# Nanobody substitutions against a GNAT family acetyltransferase

The target is an acetyltransferase (GNAT) family protein from Thermoactinomycetaceae.

Target sequence: MIQKLDIHNPEIAQKLLDIQIPAYQVEATIIGSTEIPHLQDTVEKIQSSNEMFFGYWEEKSLAGAISFLIESNVVDIHRLVVSPAYFRQGIGAKLLSFLLAKPIRTTKYIVHTGAKNIPAKRLYEKFGFKEIGQMEVAPNLSLSRLEKEVD

Starting nanobody, numbered sequentially along the chain: QVQLQESGGGLVQAGSSLRLACAATGSNFRDSFFGWYRQAPGKQRGMVAIIDSGGSTLYADSVKGRFTISRDNAKNTVYLQMNSLKPEDTATYYCHAAVWYREDGKTKSGKYWGQGTQVTVSS

The two are predicted to dock like this:
């Protein structure tokens, strides 16, 4: 089930980090770059975040998580991660669907992902996001910005 | 357009600290990615640290644990705190911005560099 994560509890923050690192290692392989800031995250950096975190739980195991910020009626998705041990169970889609169904007053959702991360872009596009541009953020690493307008 | 101005460089002894600052104008600072890069004579410009719009950071292995990148959105300024400096850190340090901006109702991106500040670390 999807539940809010208490990332101020260091055990919860560690569980998130334990799935986040392997998930971004898979993205690093897909995009051909390890220059991904979330690969160098720590429990302390997660705990200092002002983001809202929600986790998908399989019994006692954290299988996936989504995090976002809300600012000026825009929801900015900062991470959507699934443990590689739980791939191919639709958990990413369930987490994204959960966020989009929340009664948040917003005019749009935004997210960034590696420009070469085709599986991630297809997932967002399935839920109505549109790629609006790309930006080179490091040598040989470009991000795609995707947005979903809310009527 | 975006302008980046570095400050804080200088000549220091090994083991000392320096703090670089990069003031950004003409950009949407909160929505931008910033970084510090350095170039020593005869070498290619290399990444030192980057910080994304959400404050997540990435460091080159050679500076990890000694350098800290940070941003102050209220002052439109990015910092690089450099501790335990070594002669190998001697280089021109450049501020870099990857900026999202709006033009004619469309979102576009651009890359900008500062002119650089010299850091020299003597043994």
């Amino acid at each position: 089930m999807i539940q809010k994560l208490d990332i101020h509890n260091p055990e919860i923050a560690q569980k998130l980090l334990d799935i986040q690192i392997p998930a971004y290692q898979v993205e690093a392989t897909i995009i051909g770059s390890t220059e991904i800031p979330h690969l160098q995250d720590t429990v302390e950096k997660i705990q200092s975040s002002n983001e809202m975190f929600f986790g998908y739980w399989e019994e006692k195991s954290l299988a996936g998580a989504i995090s976002f910020l809300i600012e000026s009626n825009v929801v900015d998705i900062h991470r959507l991660v699934v443990s590689p041990a739980y791939f191919r169970q639709g958990i990413g889609a369930k987490l994204l669907s959960f966020l989009l169904a929340k009664p948040i007053r917003t005019t749009k959702y935004i997210v960034h992902t590696g420009a070469k991360n085709i599986p991630a872009k297809r997932l967002y596009e399935k839920f109505g996001f549109k790629e609006i541009g790309q930006m080179e953020v490091a040598p040989n690493l470009s991000l795609s910005r995707l947005e979903k307008e809310v009527d | 357009q975006v302008q980046l101005q570095e400050s804080g460089g200088g000549l220091v002894q090994a083991g000392s600290s320096l703090r670089l600052a990069c003031a950004a104008t003409g950009s949407n600072f909160r929505d931008s990615f910033f970084g510090w890069y350095r170039q020593a004579p005869g070498k290619q410009r290399g990444m030192v640290a980057i910080i994304d719009s959400g404050g997540s950071t990435l460091y080159a292995d050679s500076v990890k644990g000694r350098f800290t990148i940070s941003r102050d959105n209220a002052k439109n300024t990015v910092y690089l705190q450099m501790n335990s400096l070594k002669p190998e850190d001697t280089a021109t340090y450049y501020c870099h911005a990857a900026v999202w901006y709006r033009e004619d109702g469309k979102t576009k991106s651009g890359k900008y560099w500062g002119q650089g500040t010299q850091v020299t670390v003597s043994s």

All structures and binding effects described here are computed predictions, not experimental measurements.

## 1. W100I+T107K

In the nanobody's CDR3, Trp100 hydrogen-bonded to target His112 and lay against Gly133, Gln134, Met135 and Arg145, while Thr107 rested on target Ile132. The design came out far behind the start in the prediction, with no reliable binding pose. Isoleucine lacks tryptophan's broad ring and hydrogen-bond donor, a plausible cost, although the new lysine may also have contributed.

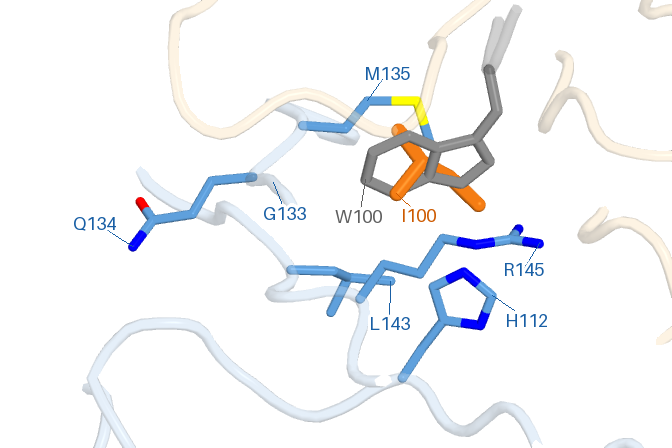
W100I overlaid on the starting pose near target His112, Met135 and Arg145, with the old side chain gray, the new one orange and target residues blue. Only one of the repeated predictions is pictured each time, with dashes for its possible hydrogen bonds; the text follows the consensus of the predictions, so the two can differ.

## 2. F33K+Y59D

The binder's Phe33, in CDR1, sat against target Met135, Val137 and Leu143, and Tyr59, in CDR2, made a backbone hydrogen bond to target Gln40. The modelled interaction got weaker. Asp59 kept that bond and binder Arg30 reached target Glu71, but Lys33 touched only Val137. A charged, flexible chain probably covered this hydrophobic patch less well than a ring, though the substitutions were not separated.

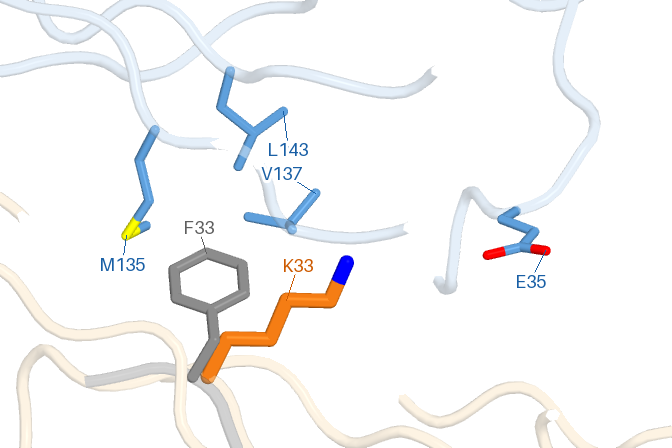
F33K beside target Met135, Val137 and Leu143.

## 3. D31R+S109V

Asp31 in CDR1 formed a salt bridge with target Arg145. Ser109 in CDR3 hydrogen-bonded to the backbone of target Gln134 and touched Met135. This was a much poorer predicted binder, and it could not be placed with confidence. Arginine would bring a positive charge toward Arg145, and valine has no hydroxyl to offer, so either change could have been responsible.

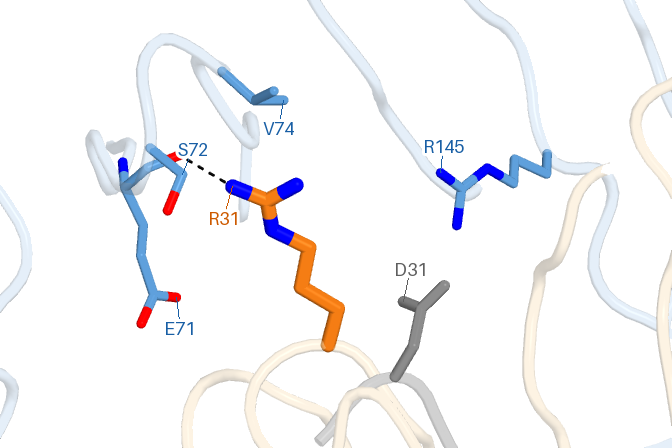
D31R with target Glu71, Ser72, Val74 and Arg145.

## 4. S56T+T107R

Ser56 in CDR2 hydrogen-bonded to target His38, and Thr107 in CDR3 contacted target Ile132. The prediction put the design far behind, without a dependable pose. Both designs with a long, positive side chain at 107 had now fared badly, perhaps because of the target's nearby Lys108 and Arg145. Each carried another substitution, however, and here the added methyl at 56 might have mattered.

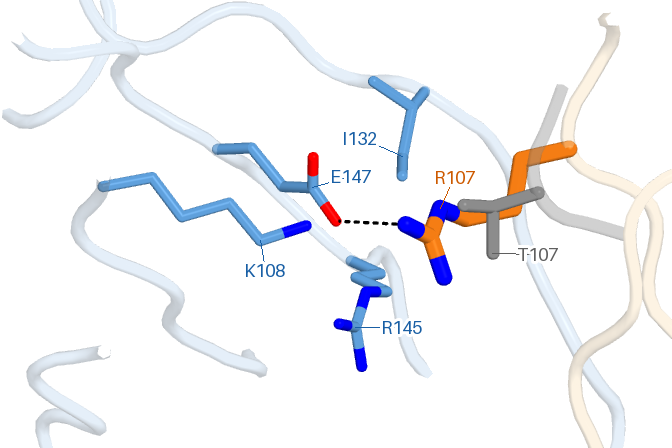
T107R among target Lys108, Ile132, Arg145 and Glu147.

## 5. L58H+A98R

Leu58 in CDR2 leaned on target Glu35, Pro37 and Gln40, while Ala98 in CDR3 met target Met135 and Val137. The modelled interaction became far weaker, and no convincing arrangement emerged. Arginine probably put too much bulk and charge where a methyl group had met hydrophobic side chains, but the histidine's share was unknown.

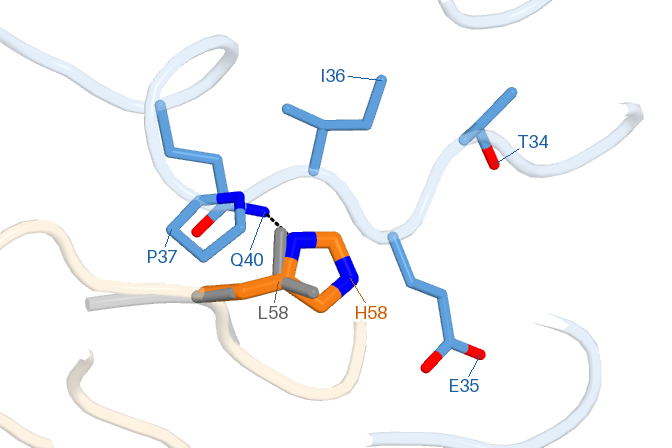
L58H beside target Glu35, Pro37 and Gln40.

## 6. F33Y+K111H

Phe33 covered target Met135, Val137 and Leu143, and Lys111 in CDR3 formed a salt bridge with target Glu136. The design came out ahead in the prediction and became the running best.

Tyr33 preserved the hydrophobic contacts, while His111 stayed against Glu136 and traded the salt bridge for a hydrogen bond to its backbone. CDR2 contacts shifted too: Ile50 met target Ala138, Ser56 touched target Pro37 and bonded to Asp41, and Thr57 lost its bond to target Lys45. Keeping a ring while adding polar groups may have helped, but the gain could not be assigned to either substitution.

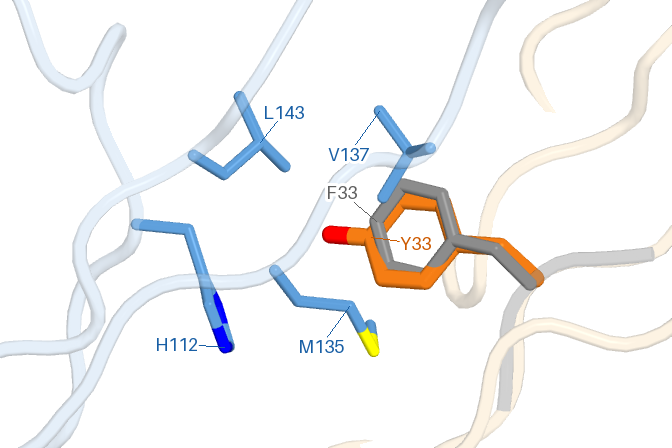
F33Y with target His112, Met135, Val137 and Leu143.

## 7. L58Y+H111K

The binder's Leu58 touched target Glu35, Pro37 and Gln40, and His111 bonded to the backbone of target Glu136. Predicted binding was about the same, so the running best stood.

Tyr58 spread onto target Thr34 and Ile36, hydrogen-bonding to the Thr34 backbone, and Lys111 restored the salt bridge. Binder Thr57 regained target Lys45, but Ser56 lost target Asp41, and Ile50 moved from target Ala138 to Pro37. These gains and losses may have cancelled.

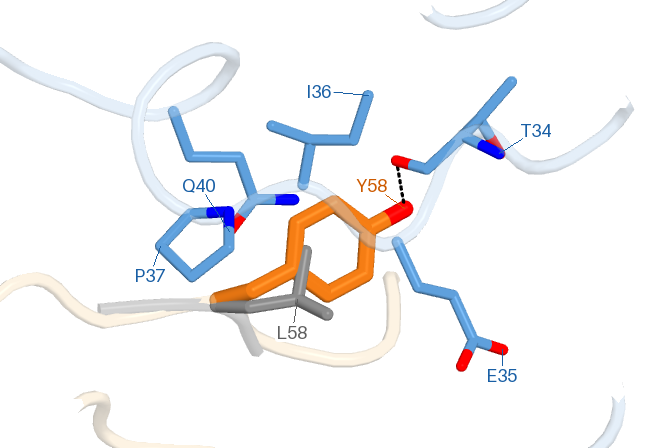
L58Y along target Thr34, Glu35, Ile36, Pro37 and Gln40.

## 8. G54L

Gly54 in CDR2 only grazed target Glu51 and His78. Its replacement gave a poorer predicted binder and was dropped. Leu54 did settle against His78, so the new contact did not explain the result. Glycine permits backbone angles that leucine disfavors, and the loop may have needed that freedom.

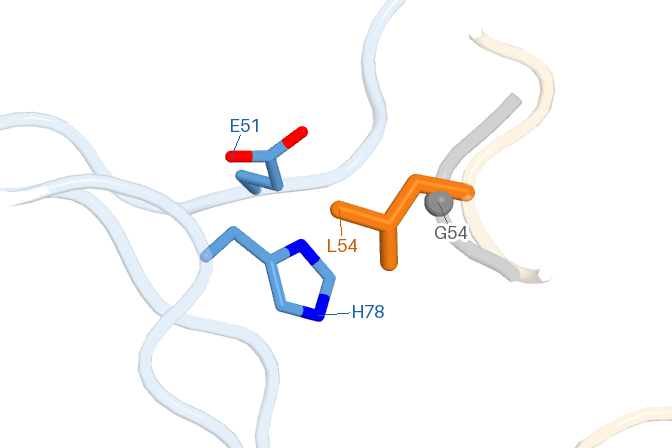
G54L near target Glu51 and His78.

## 9. Y33M+G55D

The binder's Tyr33 lay over target Met135, Val137 and Leu143, and Gly55 in CDR2 made a backbone hydrogen bond to target Lys45. The design fell far behind in the prediction, with its placement uncertain. Methionine is hydrophobic but, like the earlier lysine, lacks a flat ring. Losing that shape, losing a flexible glycine, or both could account for the drop.

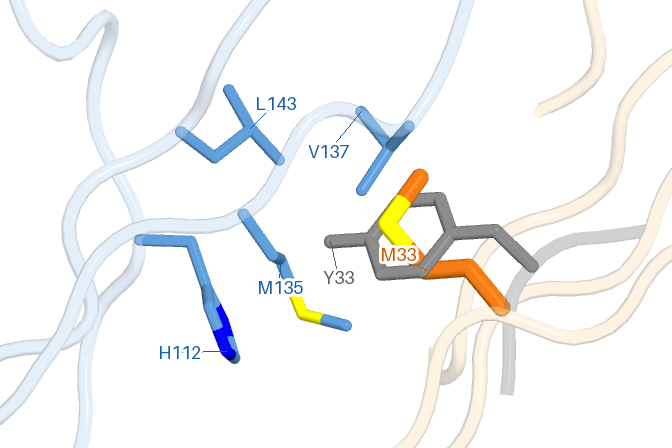
Y33M facing target His112, Met135, Val137 and Leu143.

## 10. T57H+W100Y

Thr57 in CDR2 brushed target Pro37, Gln40 and Lys45, whereas Trp100 bonded to target His112 and spanned Gly133 to Met135 and Arg145. The modelled interaction was much weaker and yielded no trustworthy pose. Tyrosine is aromatic, but its ring is smaller and its donor sits elsewhere. Together with design 1, this suggested a specific need for tryptophan, although neither design changed it alone.

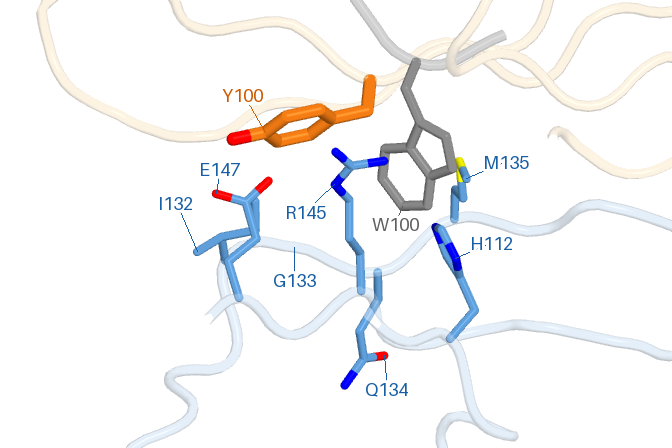
W100Y with target His112, Gly133, Gln134, Met135 and Arg145.

## 11. R30S+Y59R

In the running best, Arg30 of CDR1 formed a salt bridge with target Glu71, and Tyr59 made its backbone bond to target Gln40. The pair produced a better predicted binder and was carried forward.

Ser30 hardly reached Glu71, Arg59 kept the backbone bond, and binder Ile50 gained contact with target Pro37. The salt bridge was evidently dispensable in this combination, but the contacts offered no clear reason for the improvement.

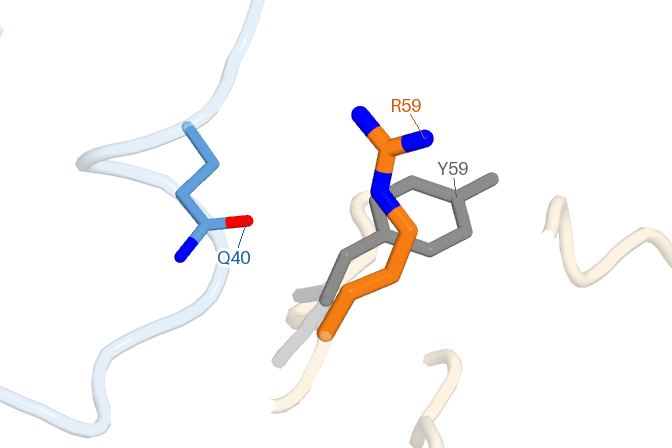
Y59R next to target Gln40.

## 12. S53K

Ser53 in CDR2 made only glancing contact with target His78. With lysine there, the modelled interaction got stronger, and this design became the running best.

Lys53 formed a salt bridge with target Asp76 and lay against His112, while binder Ser30 gained a hydrogen bond to target Glu71. The long, positive side chain probably helped by reaching an acid that serine could not, outweighing its closeness to the like charge of target Arg145.

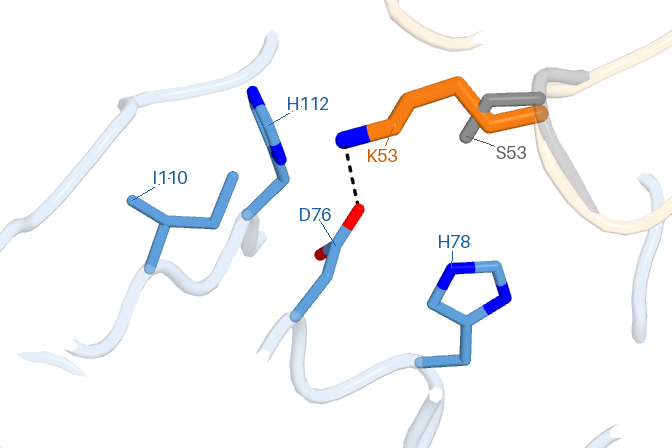
S53K among target Asp76, His78, Ile110 and His112.

## 13. T57A+E103D

The binder's Thr57 skimmed target Pro37 and Gln40, and Glu103 in CDR3 had no lasting target contact. The prediction was essentially unchanged, and neither substitution was kept. Ala57 was just as peripheral and Asp103 remained unengaged, suggesting that the shortened side chains had contributed little.

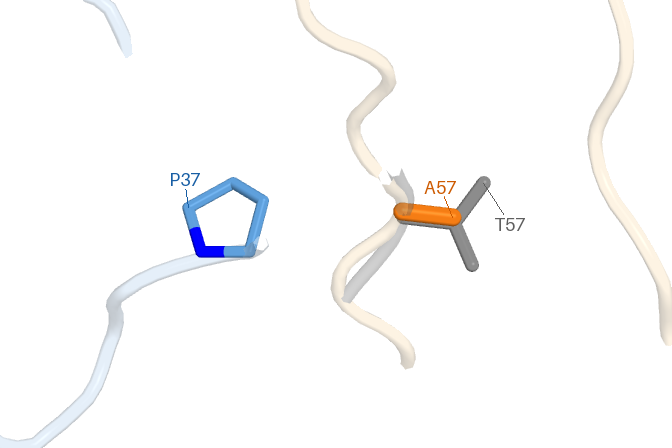
T57A near target Pro37.

## 14. K53I+A98Y

The binder's Lys53 paired with target Asp76 and touched His112, near Arg145, while Ala98 rested against target Met135. This design was a far poorer predicted binder, with no well-defined pose. Isoleucine could not maintain the salt bridge, and tyrosine probably crowded position 98, so there were plausible costs at both sites.

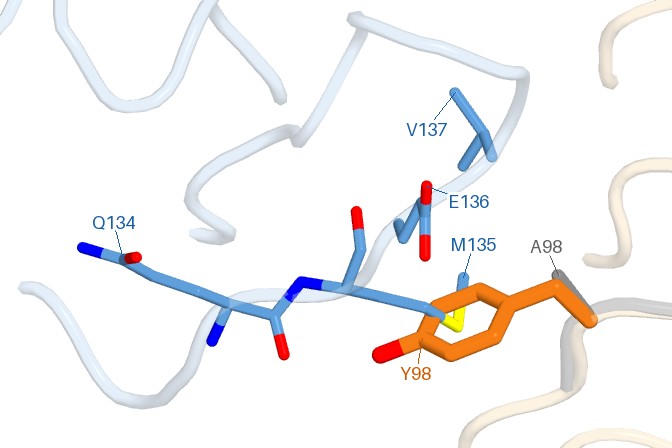
A98Y overlaid on the earlier design's pose, with target Gln134, Met135, Glu136 and Val137.

## 15. T57A+L58A

Thr57 lay at the fringe of target Pro37 and Gln40, while its CDR2 neighbor Leu58 contacted both of them and Glu35. The design came out ahead in the prediction and took over as the running best.

Ala57 remained marginal, and Ala58 retained only Glu35. Framework Met47 of the binder also reached Glu35, while Ser30 lost its bond to target Glu71. Less bulk may have let this face settle more comfortably. Design 13 hinted that T57A mattered little, but L58A was never tested alone, and design 7 had tolerated a large ring at 58.

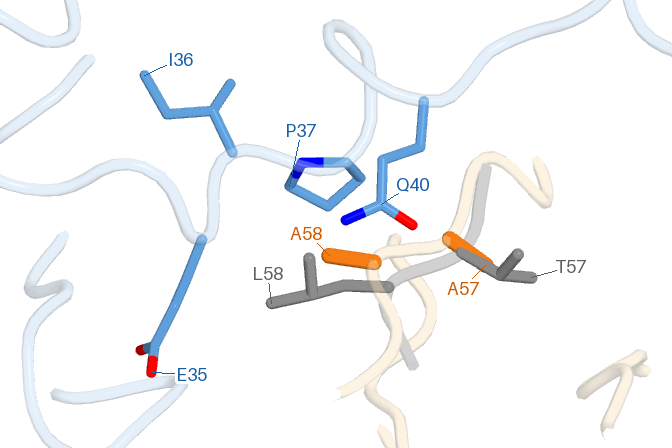
L58A and T57A beside target Glu35, Ile36, Pro37 and Gln40.

## 16. A98W

Ala98 in CDR3 touched target Met135. The substitution made the modelled interaction far weaker and was discarded.

Trp98 contacted target Met135, Glu136 and Val137 and hydrogen-bonded to the Glu136 backbone, but binder Ile50 lost target Ala138. Despite its added contacts, the ring probably wedged the surfaces out of their preferred fit. This single substitution supported the crowding suspected with arginine and tyrosine at 98.

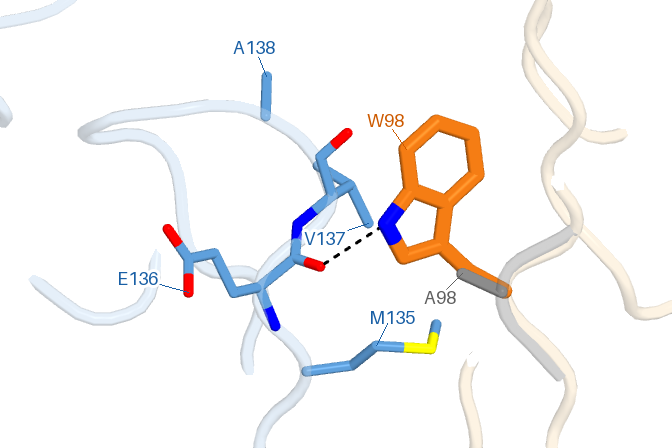
A98W against target Met135, Glu136, Val137 and Ala138.

## The final design

The best overall was design 15, carrying R30S+F33Y+S53K+T57A+L58A+Y59R+K111H. It was a far better predicted binder than the start, with a confidently modelled interface.

Final sequence: QVQLQESGGGLVQAGSSLRLACAATGSNFSDSYFGWYRQAPGKQRGMVAIIDKGGSAARADSVKGRFTISRDNAKNTVYLQMNSLKPEDTATYYCHAAVWYREDGKTKSGHYWGQGTQVTVSS

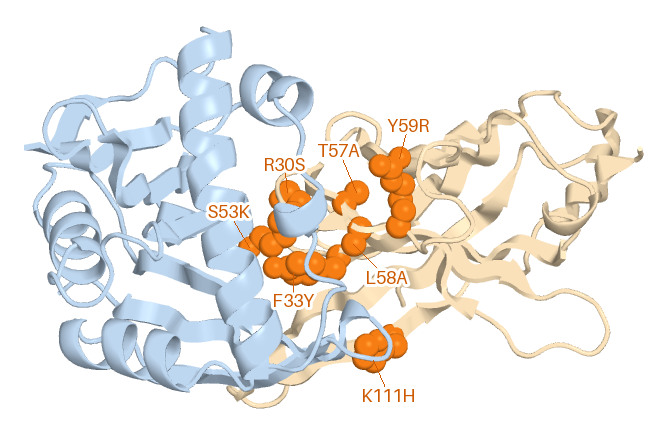
The final complex, with the target pale blue, the binder pale orange and side chains that differ from the start as orange spheres.

## What this target wants from a binder

The predictions favor close coverage of the target strand from Ile132 to Val137 and its neighbors. On the binder, that means an aromatic ring at 33 over the hydrophobic patch, tryptophan at 100 bonding to target His112, and a small alanine at 98. Binder Thr107, Ser109 and His111 line the same strand, while framework Tyr37 and Met47 meet target Pro139.

Among charged contacts, the predictions favor binder Lys53 opposite target Asp76, the only gain traced to a single substitution, and keeping binder Asp31 opposite target Arg145. Near target Glu35 to Lys45, they favor a compact CDR2, with glycines at 54 and 55, serine at 56 and alanines at 57 and 58. Position 59 bonds through its backbone, and the best design paired arginine there with serine at 30.

The clearest things to avoid are bulk at binder position 98 and leucine at 54, both of which added contacts yet weakened predicted binding. Paired substitutions also argue, less firmly, against replacing Trp100, removing the ring at 33, or placing positive charge at 31 or 107.